The target is human CAP-binding protein complex interacting protein 1 isoform a.

Target sequence: GPHMATADRDILARLHKAVTSHYHAITQEFENFDTMKTNTISREEFRAICNRRVQILTDEQFDRLWNEMPVNAKGRLKYPDFLSRFSSETAATPMATGDSAVAQR

Starting binder sequence: MRRRRRIFREIFRALYRRLLKRQASRGNSKDSFIIILIRLKKAFAALMEQLGVSPDEFEEVWEEIMKELFEEEEEIAREAEEQR

This is the structural model for those sequences.
């Protein structure tokens, strides 16, 4: 949220762009890691995807990013919830992708 | 704290390190790393299920090994360079 460090906002923007640009591939990686079909993946599995799809993150950068993620009581990413934010904002209107990139959202 | 759990962790860690060293020596990218990591996880999850290990216990062990390997990434890369 707005109380995170300013540098983390750049990382959030890059993550948003990576997910919207590679939505199906990232969804597949989540589902493939989810071998037990819990609809969750571990913190480290998410970090591996971020390092590939966004940039190599320092421990501090990743810790701050993780604090904004939809995490369950066991400390795992609820990736359908994570993905739903991006599908409703950007994937729902592909012809309006320029409009969906409006930062006021 | 079961001895069987500790033995599985050691075997899994050894296989994981071997795959990382092989991938580094072939010059594979991080893209190949994610694919190999997923395949390794699927293979080990199937083995643990056959041995009656709970999904929660498997995920805990897997998570711990990944944490350790992220912490050891620099050392593993150095060892792979020396073993080429």
């Amino acid at each position: 949220g707005p109380h995170m460090a300013t540098a983390d906002r750049d990382i959030l923007a890059r993550l948003h762009k990576a997910v919207t640009s590679h939505y199906h591939a990232i969804t597949q990686e989540f589902e493939n890691f989810d071998t037990m079909k819990t609809n969750t993946i571990s913190r480290e599995e998410f970090r591996a995807i971020c390092n590939r799809r966004v940039q190599i993150l320092t421990d501090e950068q990743f810790d701050r990013l993780w604090n904004e993620m939809p995490v369950n009581a066991k400390g795992r990413l609820k990736y359908p919830d994570f993905l739903s934010r991006f599908s409703s904002e950007t994937a729902a209107t592909p012809m309006a992708t320029g409009d969906s990139a409006v930062a006021q959202r | 704290m079961r001895r069987r759990r500790r033995i599985f962790r050691e075997i899994f860690r050894a296989l994981y390190r071997r795959l990382l060293k092989r991938q580094a020596s072939r010059g594979n990218s991080k893209d190949s790393f994610i694919i190999i990591l997923i395949r390794l996880k699927k293979a080990f999850a199937a083995l643990m299920e056959q041995l009656g290990v709970s999904p929660d216990e498997f995920e805990e062990v897997w998570e711990e090994i990944m944490k350790e390997l992220f912490e050891e990434e620099e050392e593993i890369a150095r060892e792979a360079e020396e073993q080429r």

All structures and substitution effects described here come from computation, and none was measured experimentally.

The first design carries K67A, in the binder's third helix, and the predicted interaction is essentially unchanged. Lysine rests against target E44 and alanine keeps that contact, suggesting that the long, charged side chain adds little. The starting sequence remains the running best.

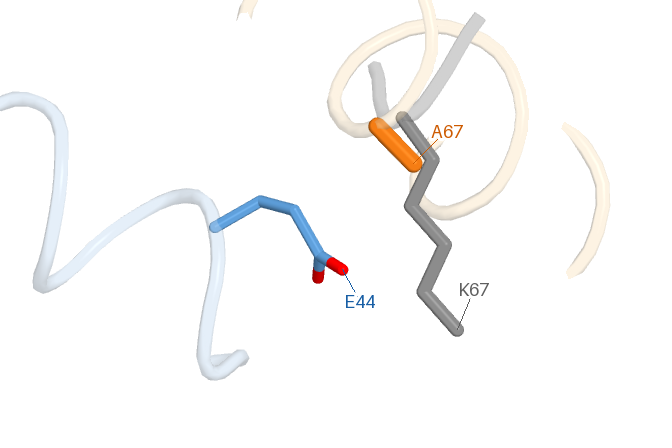
K67A beside target E44, with the old side chain in gray, the new one in orange and target residues in blue. In every panel, a dashed line is a polar contact in that particular model; the text counts only contacts that most of the models share.

I34M, in the second helix, also has a neutral predicted effect. Isoleucine lies against target E29, A48 and R52, and the more flexible methionine additionally reaches target F33 and I49. The wider reach brings no advantage, so I34 stays.

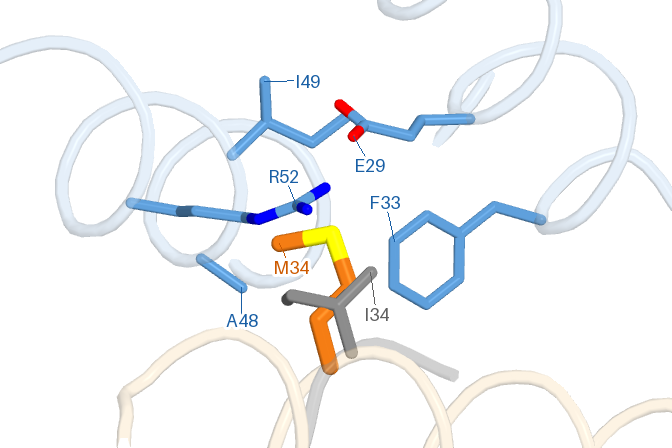
I34M among target E29, F33, A48, I49 and R52.

With P55Y, in the third helix, the modelled interaction holds steady. Tyrosine preserves proline's contact with target M36 and adds a hydrogen bond to target T35, but that bond yields no net benefit. Proline is retained.

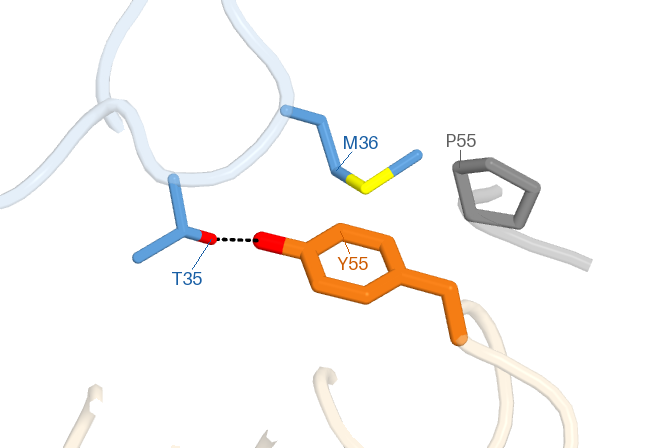
P55Y with target T35 and M36.

D31S produces neither a predicted gain nor a loss and is not adopted. At this stage, neither aspartate nor serine at this second-helix position makes a persistent contact with the target.

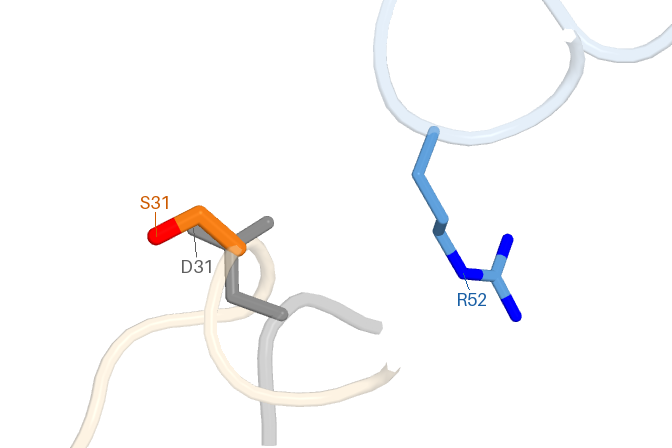
D31S and target R52.

The predicted effect of E59H is negative. In the third helix, glutamate touches target M36 and forms a salt bridge with target R76, despite lying near the similarly charged target E45. Histidine keeps only the M36 contact, and binder K42 loses its hydrogen bond to target N32. These losses probably outweigh any relief from repulsion, and E59 is kept.

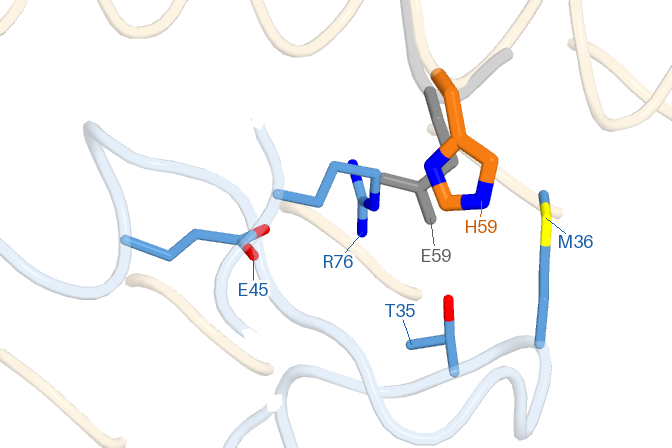
E59H with target T35, M36, E45 and R76.

P55L leaves the modelled interaction about where it was, and the running best stands. Leucine meets target M36 just as proline and tyrosine do, so this contact appears to tolerate quite different shapes.

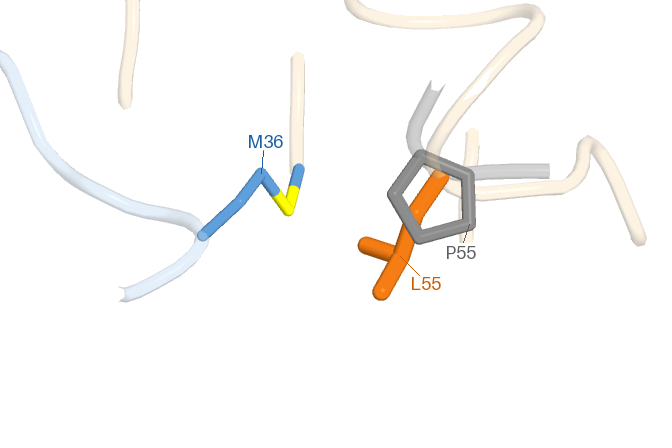
P55L next to target M36.

K41E, in the second helix, causes a large predicted loss. Lysine donates a hydrogen bond to the backbone of target F33, lies along target T35 and forms a salt bridge with target E45. With glutamate, the binder cannot be placed reliably on the target. The reversed charge would plausibly repel E45, and a carboxylate cannot donate the backbone hydrogen bond.

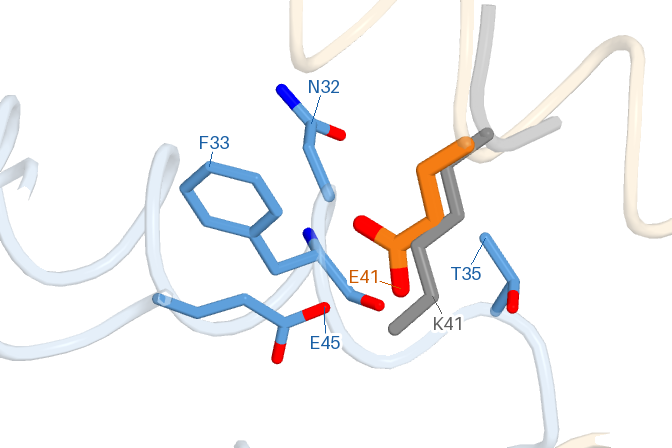
K41E, overlaid on the earlier design's pose, with target N32, F33, T35 and E45.

The modelled interaction also gets much weaker with K41Q, and again no dependable binding arrangement emerges. Glutamine is neutral and can donate hydrogen bonds, so repulsion alone cannot account for the results at this position. The missing positive charge is a likelier common cause.

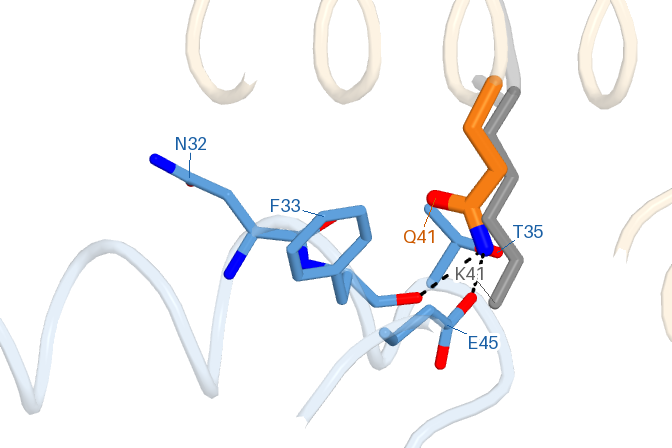
K41Q near target N32, F33, T35 and E45.

For K41T, the predicted effect is strongly negative, with the binder's placement likewise uncertain. Threonine has neither lysine's charge nor its length. Taken together, the replacements suggest that a long, positive side chain anchors the binder between the target's F33 backbone and E45. K41 stays.

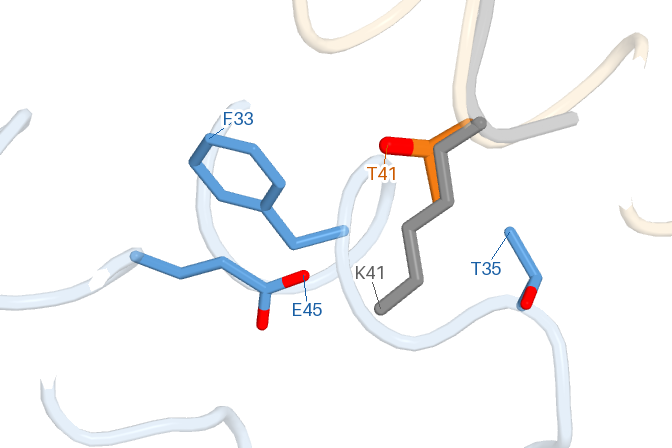
K41T with target F33, T35 and E45.

A45H, one helical turn beyond binder K41, gives a predicted gain. Alanine only grazes target T35, whereas histidine hydrogen-bonds to it and sits against both T35 and M36. A polar ring seems well suited to this target loop, which presents a hydroxyl next to a hydrophobic side chain. This design becomes the running best.

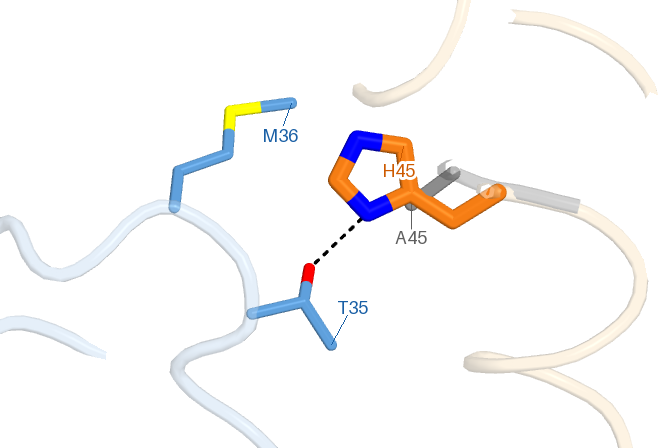
A45H against target T35 and M36.

Adding L37K, in the second helix, makes the modelled interaction stronger. Lysine maintains leucine's contact with target F33, presumably through its hydrocarbon stem, and the contact changes lie elsewhere. Binder E63 gains hydrogen bonds to target S42 and the backbone of target E44, while approaching E44's negative charge and giving up a salt bridge with target R76. Binder F70 loses contact with E44. The benefit may come from this rearrangement, though the contacts do not establish that. L37K is carried forward with A45H.

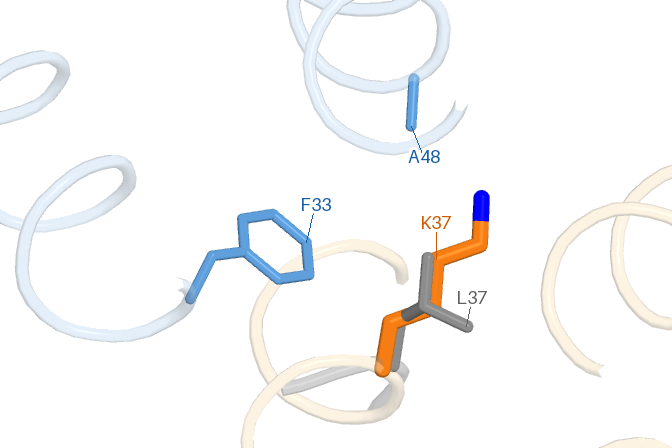
L37K beside target F33 and A48.

K30N brings a large predicted gain. In the second helix, lysine presses against target R52, while the shorter, neutral asparagine only brushes it. Removing a positive charge from beside an arginine plausibly relieves repulsion. Binder F70 also picks up contact with target A48, and binder K42 draws away from target N32. The running best now contains K30N/L37K/A45H.

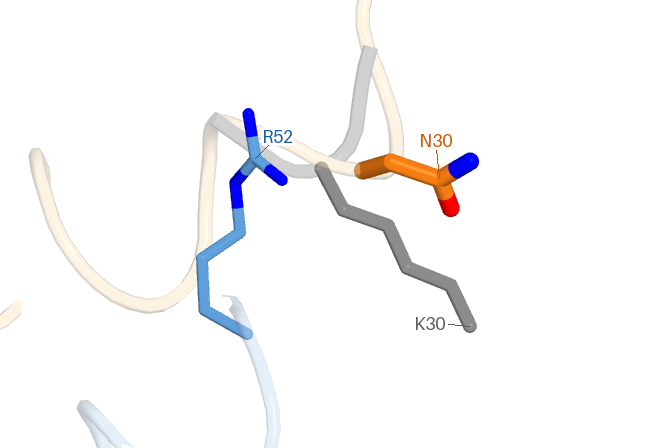
K30N and target R52.

On this background, the predicted effect of K37F is strongly negative. Lysine now touches target F33 and A48, but phenylalanine contacts only F33. Binder I34 loses target A48 and I49, and binder D31 moves its salt bridge from target R52 to R53. New contacts, from binder F33 to target R52 and binder I38 to target E29, do not compensate. The rigid ring may displace the helix in a way that leucine and lysine do not, and K37 is retained.

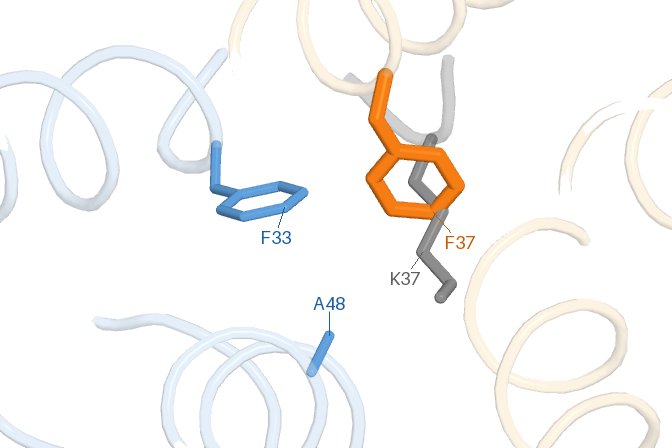
K37F with target F33 and A48.

D31E makes no appreciable predicted difference. In the running best, aspartate now forms a salt bridge with target R52. Glutamate preserves the bridge and also rests against the arginine, so either acid appears adequate. D31 remains.

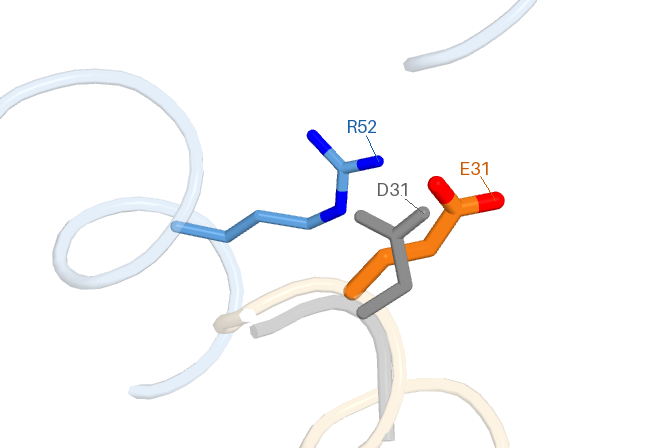
D31E alongside target R52.

With E49L, in the second helix, the modelled interaction becomes much weaker. Neither residue makes a lasting contact with the target. Elsewhere, binder F70 loses target A48 and binder K42 regains target N32, reversing shifts that accompanied K30N. The effect may be indirect, but the contacts do not explain its size. Glutamate is kept.

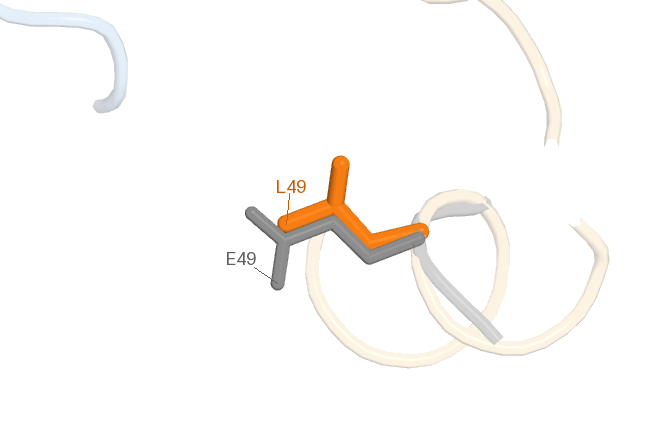
E49L, with no target residue close enough to be drawn.

M66A, in the third helix, results in a large predicted loss. Methionine lies across target E44 and E45, whereas alanine has no stable contact. Binder E63 also loses its hydrogen bonds to target S42 and the E44 backbone, although it still touches S42 and recovers the salt bridge with target R76. Methionine probably covers the hydrocarbon portions of the glutamates and helps seat the helix, so it is retained.

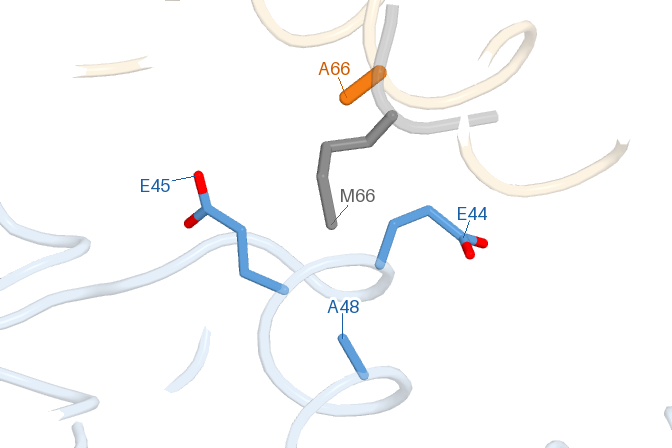
M66A near target E44, E45 and A48.

The best design overall is K30N/L37K/A45H, with a confidently modelled interface and a large predicted gain over the start.

Final binder sequence: MRRRRRIFREIFRALYRRLLKRQASRGNSNDSFIIIKIRLKKAFHALMEQLGVSPDEFEEVWEEIMKELFEEEEEIAREAEEQR

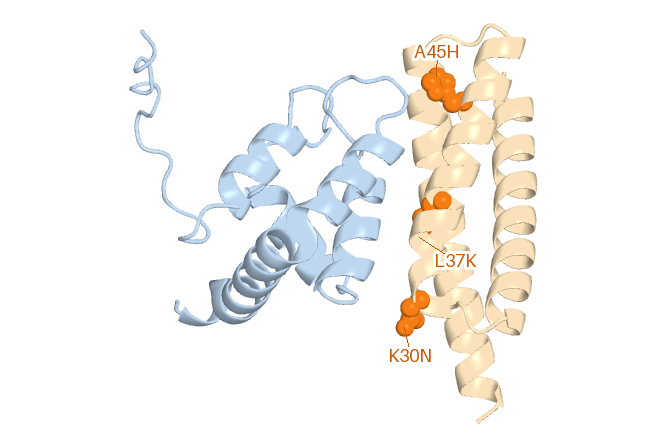
The final complex, with the target in pale blue, the binder in pale orange and side chains that differ from the start as orange spheres.

Against this target, the predictions favor an interface carried by the binder's second and third helices. In the second, they favor lysine at 41 to engage target E45 and the F33 backbone, histidine at 45 for the target's T35 and M36 loop, and flexible lysine at 37 beside target F33 and A48. Near target R52, they prefer a small neutral residue such as asparagine at 30 and accept either acid at 31. In the third helix, they favor glutamate at 59 opposite target R76 and a long hydrophobic side chain at 66 across target E44 and E45. Binder I38, F58, W62, E63 and F70 also line the modelled interface, but their individual importance is untested. Positions 34, 55 and 67 tolerate the replacements tried, without predicted benefit from extra contacts.

The predictions disfavor removing the positive charge at binder position 41, placing one at 30, introducing phenylalanine at 37 or histidine at 59, and truncating M66. They also favor keeping binder E49 over leucine, even though it makes no steady contact with the target.